Researcher: The target is bacterial NADH-quinone oxidoreductase: MPPRHEPLPADVAAWACEFLGVDELPPEGPFVPRDRLVEFATALKNDHDFLFFVYCAATHYLAEGEPGSDGALPDRTVVAYRVRRLPDRRRGRPTQTFPFRVVVPTGESTPSLAGVWVGADWQEREQLDLVGTVFQGHPDPRRVMMPDDWPGHPLRRDYAIDTAHFPWR

The starting minibinder is: SDSKYKMLMLIEVKASNKDPLKIGIFKDSDGDLSILVVDPNFKEELYEDYDDDIDKVLKEVKKIVKKFIKKYPKFQIRIYKNLN

A model of the two together, with the target as the first chain:
């Protein structure tokens, strides 16, 4: 059974088609060349208001087809991204997701998007740990201070101080 | 450039090996605050609140986080502020 997809936002899809030089996008989102990935992501954030990084997931695929034949695919990883933009009530626009993907042949790397969206940091680290995907230029995690007096007594004992976790009940 | 929203804060709450619950706190060009809450594991839910009262917004965010962490014995929280 095919997976269900949100429709791609028409304005962003038209822009992405022009950016990538294609006539239409797959419902799973376009494949973006790695050497233009940061440029593409920066435009999504700054020009199309996708301020919110939802997740990335890396999936490993074995080599396909006869070696050397047309259509053969190397051993590779596909990194799928999802980002989100806030509603625009003046235009009747709801919050929307935009998916995009990159292909990373085995042994190669892809640029980190943590410099575009700070929220990519944690999940890129997990994909490195789980699948071995290398994100070039990935920064160390930034930790900011909690707001003065993070509200609420019930959370005080189970606050993570930076990256720590609590076995709290 | 004319970004309509500015992200003031990102809160991420991770339990076990699931994708994090993510909460963005935003300010629009009118100075009103918004909250975007996303749980990738359940494809849930956009919450939006127009209020320029940061204390009220943080109280709502704490309520959401508290509800989430009650389901999990172990969790980690990351908070990012002063975002570019």
């Amino acid at each position: 059974m095919p997976p269900r997809h949100e429709p791609l936002p028409a304005d962003v899809a038209a822009w992405a088609c022009e950016f990538l030089g294609v006539d239409e996008l797959p419902p799973e989102g376009p494949f973006v060349p790695r050497d233009r990935l940061v440029e593409f992501a920066t435009a999504l954030k700054n020009d199309h208001d996708f301020l919110f990084f939802v997740y990335c997931a890396a999936t490993h695929y074995l080599a396909e087809g006869e070696p050397g034949s047309d259509g053969a695919l190397p051993d590779r990883t596909v990194v799928a991204y999802r980002v989100r933009r806030l509603p625009d009530r003046r235009r009747g626009r709801p919050t929307q997701t935009f998916p995009f993907r990159v292909v990373v042949p085995t042994g190669e790397s892809t640029p980190s998007l943590a410099g575009v969206w700070v929220g990519a940091d944690w999940q890129e680290r997990e994909q490195l740990d789980l699948v071995g995907t290398v994100f070039q230029g990935h920064p160390d995690p930034r930790r900011v201070m909690m707001p003065d007096d993070w509200p609420g007594h019930p959370l005080r004992r189970d606050y993570a101080i930076d990256t720590a976790h609590f076995p709290w009940r | 450039s004319d970004s309509k929203y500015k992200m003031l804060m990102l809160i991420e709450v991770k339990a076990s090996n699931k994708d994090p619950l993510k909460i963005g706190i935003f300010k629009d060009s009118d100075g009103d605050l918004s909250i975007l809450v996303v749980d990738p594991n359940f494809k849930e839910e956009l919450y939006e609140d127009y209020d320029d009262d940061i204390d009220k917004v943080l109280k709502e965010v704490k309520k959401i986080v508290k509800k989430f962490i009650k389901k999990y014995p172990k969790f980690q929280i990351r908070i990012y502020k002063n975002l570019n």

Modeller: All structures and binding changes here are computed, with no confirmation by measurement.

Researcher: In L10Y/F75L, binder Leu10 starts out grazing target Phe52, Val118 and Gly119, while binder Phe75 rests on target Phe166. Is the variant beneficial, detrimental or neutral?

Modeller: Detrimental, by prediction. Tyr10 sits more snugly against those three residues, but Leu75 loses hold and the binder shifts. Either added bulk or the missing ring could be responsible.

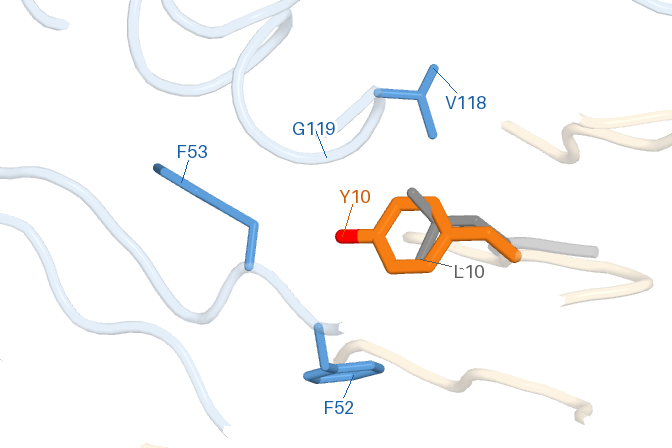
L10Y, with the old side chain gray, the new one orange, and target Phe52, Val118 and Gly119 blue. Here and below, any dashes link polar atoms that lie close in one sampled model; some don't hold up in repeat predictions, and the text doesn't count them.

Researcher: M9T/F26Q replaces binder Met9, which has no stable contact, and Phe26, which lies against target Leu51, Phe52 and Leu86. Should it enhance or reduce affinity?

Modeller: It is expected to reduce it. The pose moves and Gln26 keeps only target Leu86. A polar amide probably covers this hydrophobic patch poorly.

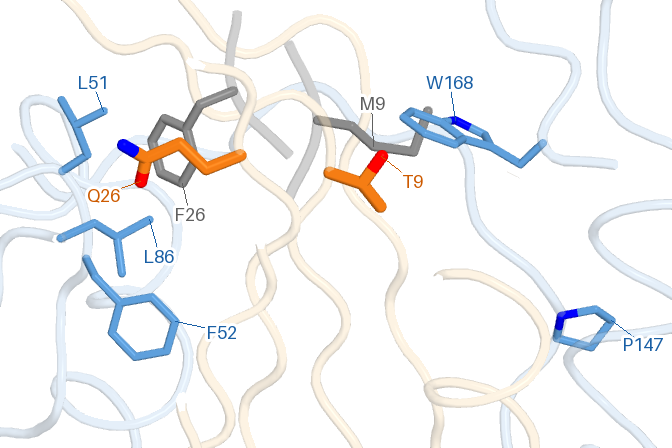
M9T/F26Q with target Leu51, Phe52 and Leu86.

Researcher: Binder Asp19 sits near the like-charged target Glu126, and binder Gly24 skims target Phe52. What happens with D19S/G24Q?

Modeller: Predicted affinity falls, and no reliable pose emerges. Gln24 may crowd target Phe52, outweighing any relief of repulsion.

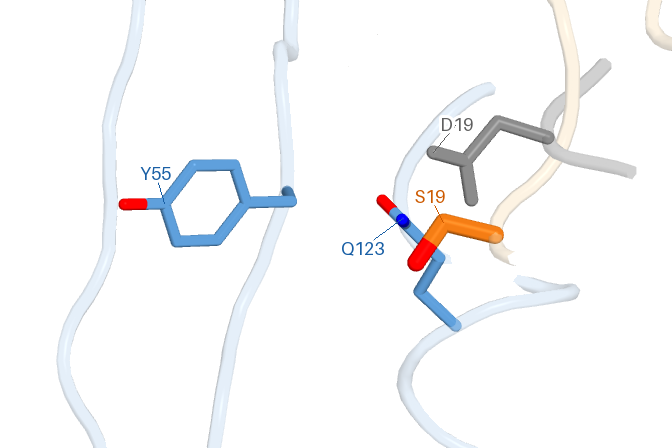
D19S with target Tyr55 and Gln123.

Researcher: How does K4E/L10F/E12K/E48D compare with the parent sequence? Besides Leu10, it changes binder Lys4 near target Arg90, binder Glu12 against target Trp122, and the unengaged Glu48.

Modeller: Binding is predicted to be greatly impaired. The binder cannot be placed with confidence, so contacts offer no explanation.

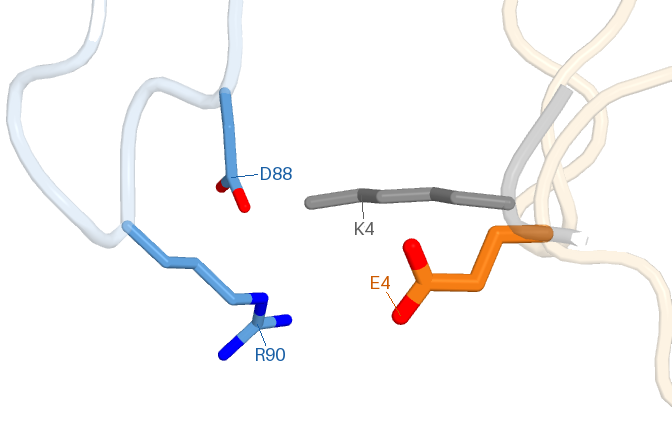
K4E overlaid on the parent pose, with target Asp88 and Arg90.

Researcher: Which label fits K22Q/L36K/V61T/I77Y? Binder Lys22 lies on target Phe52 and hydrogen-bonds to Gln123 and the Phe53 and Gly119 backbone. Binder Leu36 meets target Phe52, Arg84 and Leu86, binder Val61 grazes target Trp150, and binder Ile77 has no partner.

Modeller: Strongly detrimental in the prediction, with an uncertain pose. Gln22 may miss those backbone bonds, and Lys36 would bring charge into a hydrophobic patch beside an arginine.

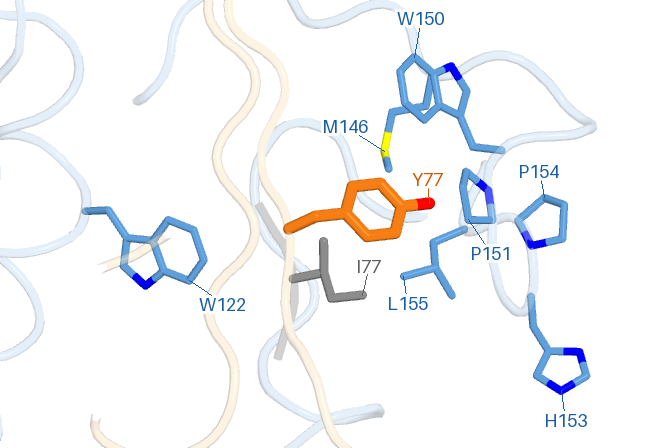
I77Y with target Trp122, Met146 and Trp150.

Researcher: Binder Tyr5 touches target Leu86 and hydrogen-bonds to the Pro87 backbone. Is Y5F/M9K/Y72M/F75S, which also replaces Phe75 and two noncontacting residues, enhancing or reducing?

Modeller: It is expected to reduce affinity sharply. No pose is dependable, but losing the Tyr5 hydroxyl and the Phe75 ring could both matter.

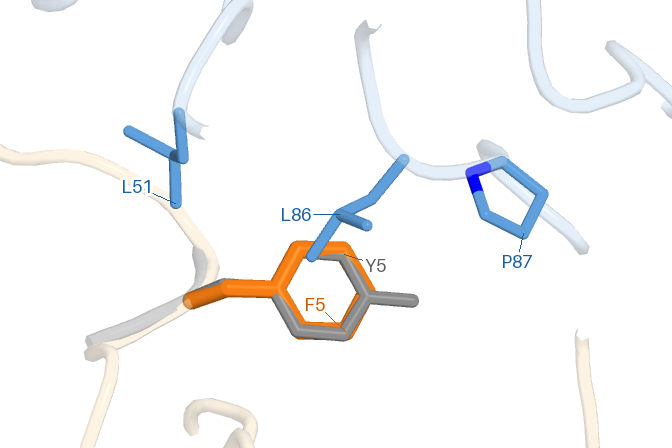
Y5F with target Leu51, Leu86 and Pro87.

Researcher: What does K4D/Y5D/I69P/R78K do? Beyond Lys4 and Tyr5, binder Ile69 brushes target Leu155 and Asp158, and binder Arg78 leans on target Trp122 near the like-charged Arg125.

Modeller: Modelled affinity falls. In a shifted pose, Lys78 keeps target Trp122 and adds Val144, but Asp5 loses the bond to target Pro87. Pro69 may also disturb the binder's helix.

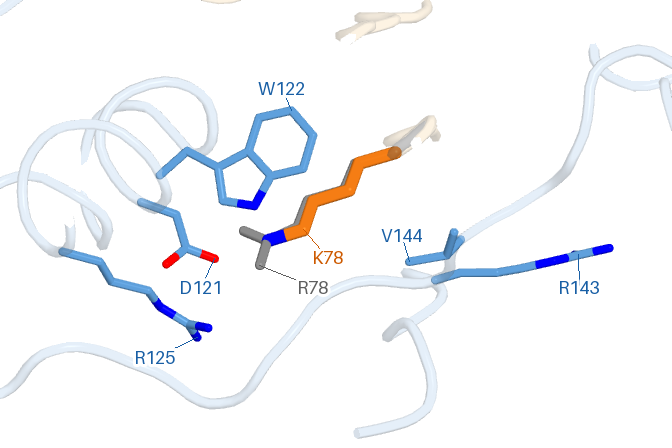
R78K, the parent overlaid on the new pose, with target Trp122, Arg125 and Val144.

Researcher: How does D19Y/I23Y/F26L/I77D compare? It revisits three binder positions and adds Ile23, which just reaches target Phe52.

Modeller: Predicted binding is far below the parent sequence's, without a trustworthy pose. Leucine may cover the hydrophobic patch less fully, and aspartate tends to suit strands poorly.

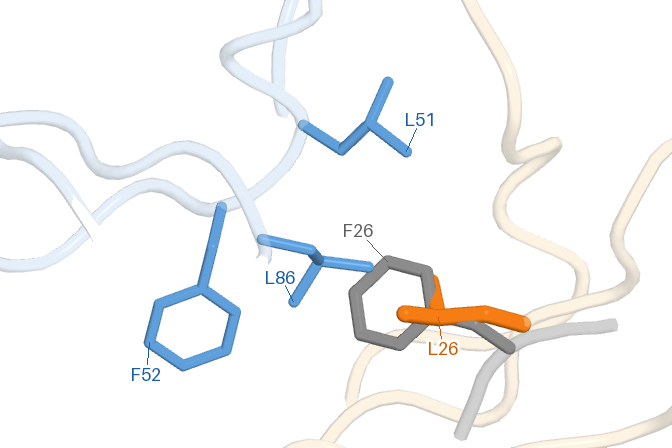
F26L with target Leu51, Phe52 and Leu86.

Researcher: Is D19E/K22R/Q76P/Y80K beneficial, detrimental or neutral? Alongside Asp19 and Lys22, it changes binder Gln76 and Tyr80, which touch target Trp122 and Val118 respectively.

Modeller: Detrimental, as computed. The binder shifts and Lys80 forms a salt bridge with target Asp121. However, Arg22 trades hydrogen bonds to target Phe53 and Gln123 for one to Val54, Pro76 leaves target Trp122, and binder Leu83 leaves target Val118. These losses may outweigh the gains.

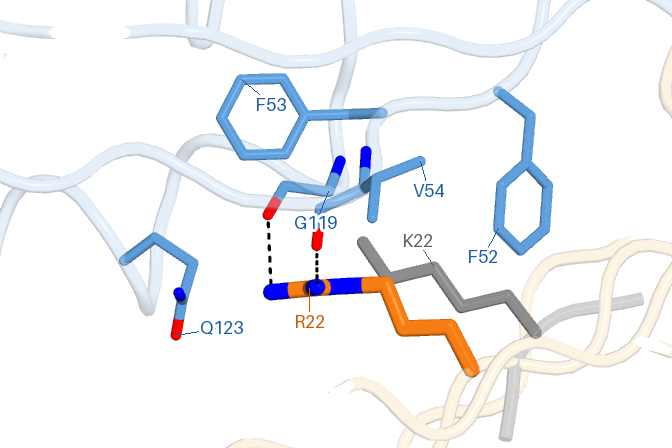
K22R with target Phe52, Val54, Gly119 and Gln123.

Researcher: L46T/R78Y replaces the binder's unengaged Leu46 and its arginine on target Trp122. Enhancing or reducing?

Modeller: A large reduction in affinity is expected, with the placement unresolved. Perhaps a rigid ring fits poorly where a flexible, positive side chain lies near target Asp121.

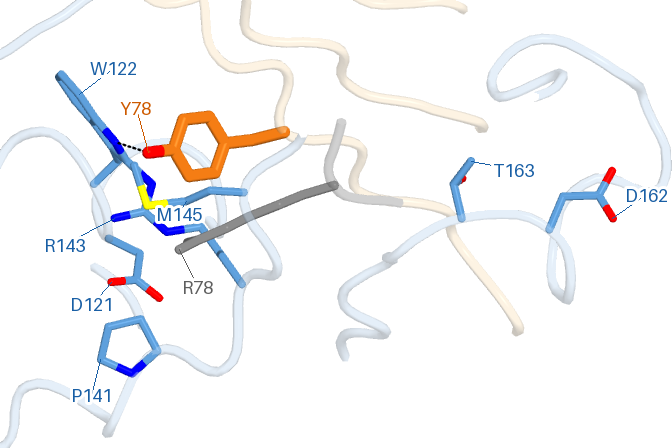
R78Y with target Asp121 and Trp122.

Researcher: What happens with K4L/E45I/K62E/Y80H? Binder Lys4 is near target Arg90, binder Glu45 has no lasting contact, binder Lys62 hydrogen-bonds to the target's Pro151 backbone, and binder Tyr80 meets target Val118.

Modeller: Predicted affinity rises greatly, and this becomes the parent sequence. In an adjusted pose, Leu4 meets target Asp88, Ile45 meets target Arg84, and His80 keeps target Val118. Glu62 makes only glancing contacts, but binder Leu58 and Val65 gain target Tyr159 and Trp150. Less repulsion and more packing may help, though no replacement is tested alone.

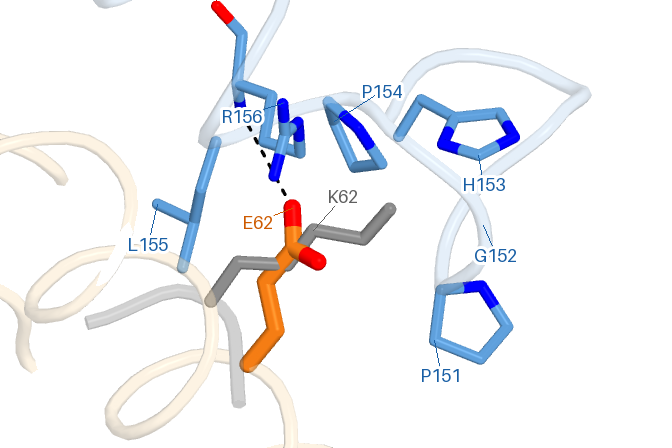
K62E with target Pro151, Gly152, Leu155 and Arg156.

Researcher: How does Y5M/K22L compare with this parent? Binder Tyr5 still bonds to the target backbone at Pro87, and Lys22 at Phe53 and Gly119.

Modeller: Binding is expected to be severely impaired. Met5 touches target Leu86 and Leu22 touches target Phe52 and Val54, but the backbone bonds vanish and the pose moves. Packing apparently cannot substitute for them.

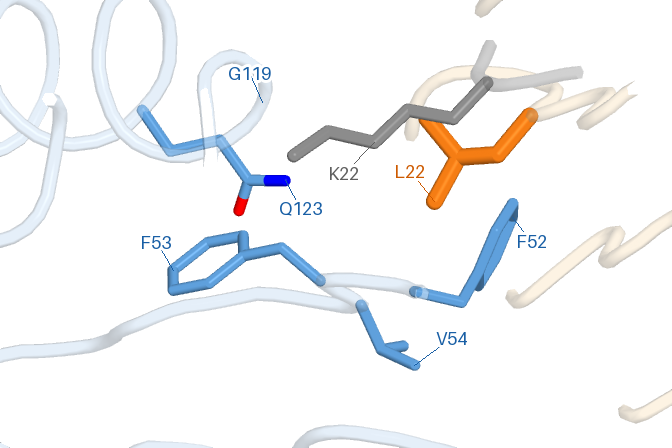
K22L with target Phe52, Phe53, Val54 and Gly119.

Researcher: Which label fits D19E/K22A/K66F/I69M? Besides Lys22, it changes binder Asp19, now grazing target Gln123, and binder Lys66 and Ile69, on target Pro151 and Trp150.

Modeller: Predicted detrimental. Ala22 retains target Phe52 without the hydrogen bonds, and Phe66 and Met69 disengage as the binder shifts. Either loss could contribute.

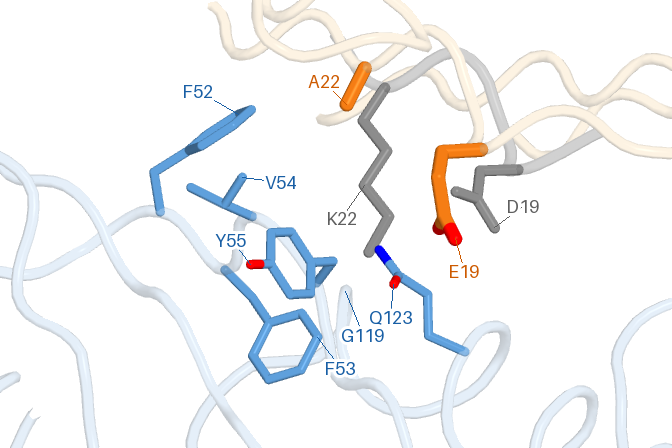
D19E/K22A with target Phe52, Tyr55 and Gln123.

Researcher: Binder Ser29 has no stable contact, and binder Asp49 forms a salt bridge with target Arg89. Is S29K/D49R enhancing or reducing?

Modeller: It is expected to enhance affinity, and it becomes the parent sequence. Neither new side chain holds the target, and the shifted pose loses some packing, so the contacts do not explain the gain.

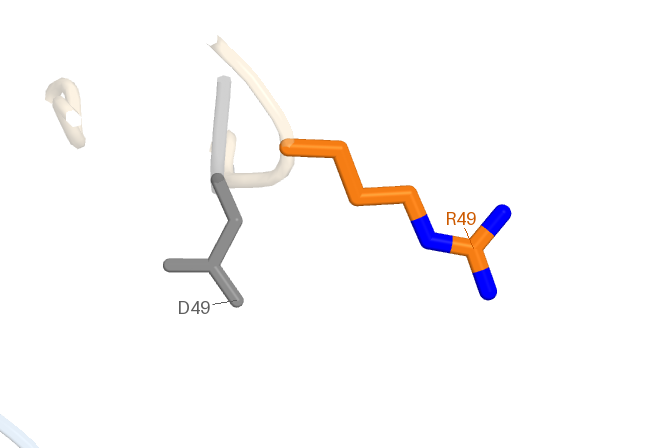
D49R, the parent overlaid on the new pose, with no target residue close enough to draw.

Researcher: What happens with E12D/V38A/E62Q/F75Y? Binder Glu12 and Val38 rest on target Trp122 and Phe52 respectively, binder Glu62 has no partner, and binder Phe75 skims target Trp168.

Modeller: Computed affinity falls steeply, leaving no credible pose. The shorter Asp12 and Ala38 may leave gaps against the target's aromatic rings.

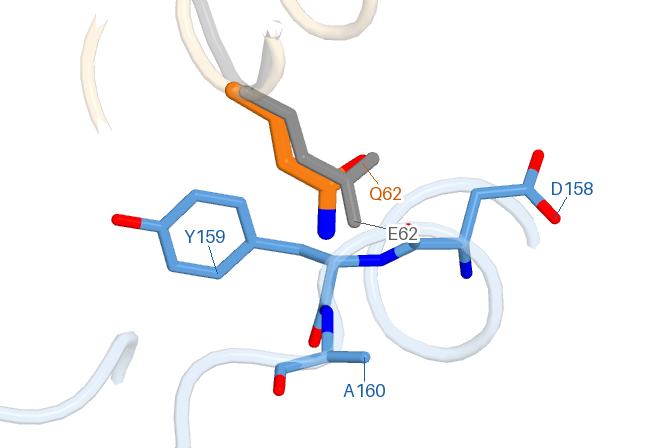
E62Q overlaid on the parent pose, with target Asp158, Tyr159 and Ala160.

Researcher: How does L33Y/Q76E compare with the parent sequence? Binder Leu33 is unengaged, while Gln76 lies against target Trp122 and Trp168.

Modeller: Predicted binding is much weaker. The binder docks differently, and neither new residue keeps a target contact. A charge may be unwelcome beside the tryptophans, or Tyr33 may strain the fold.

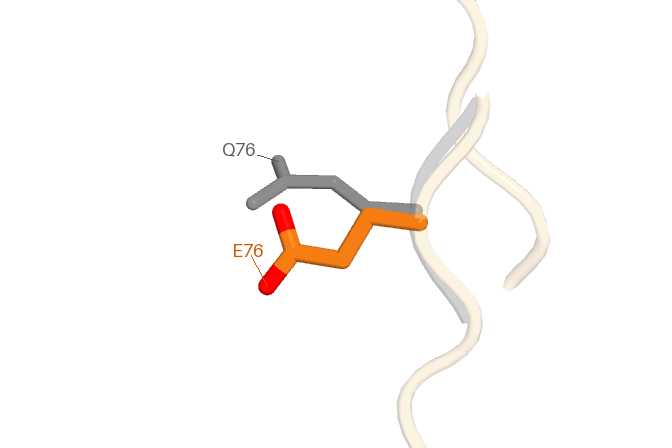
Q76E, the parent overlaid on the new pose, with no target residue close enough to draw.

Researcher: Which design is best overall?

Modeller: The one carrying K4L/S29K/E45I/D49R/K62E/Y80H, predicted to bind far better than the start: SDSLYKMLMLIEVKASNKDPLKIGIFKDKDGDLSILVVDPNFKEILYERYDDDIDKVLKEVEKIVKKFIKKYPKFQIRIHKNLN

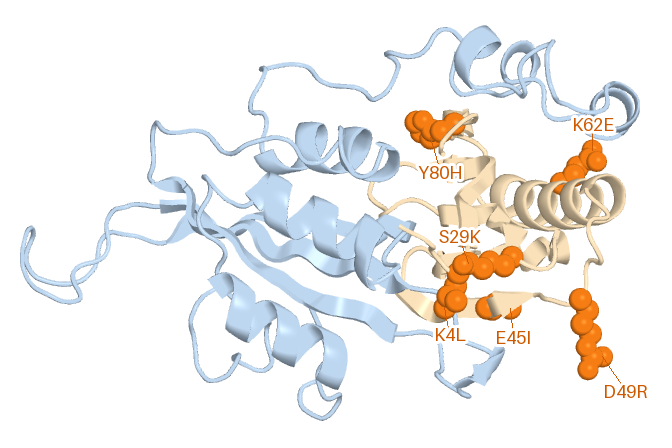
The final complex, with the target pale blue, the binder pale orange and the replaced side chains as orange spheres.

Researcher: What does this target want from a binder?

Modeller: The predictions favor hydrophobic cover over target Leu51, Phe52 and Leu86, supplied by the binder's aromatic Phe26 and aliphatic Leu36 and Val38. They also favor side chains that hydrogen-bond to the target backbone, as binder Tyr5 and Lys22 do.

Target Trp122 is flanked by the binder's long polar Glu12, Lys14, Gln76 and Arg78, and target Val118 by binder His80 and Leu83. In the final model, binder Lys14 and Arg78 pair with target Glu126 and Asp121, while binder Asp28, Asp30, Glu44 and Glu48 meet the target's Arg84, Arg89 and Arg90. Even so, binder position 4 fares best in a variant carrying leucine rather than an acid.

Because replacements come in groups, these preferences are inferences. The predictions argue against replacing binder Tyr5 or Lys22, putting smaller or polar residues on the hydrophobic patch, disturbing the side chains around target Trp122, or placing proline in a helix or strand.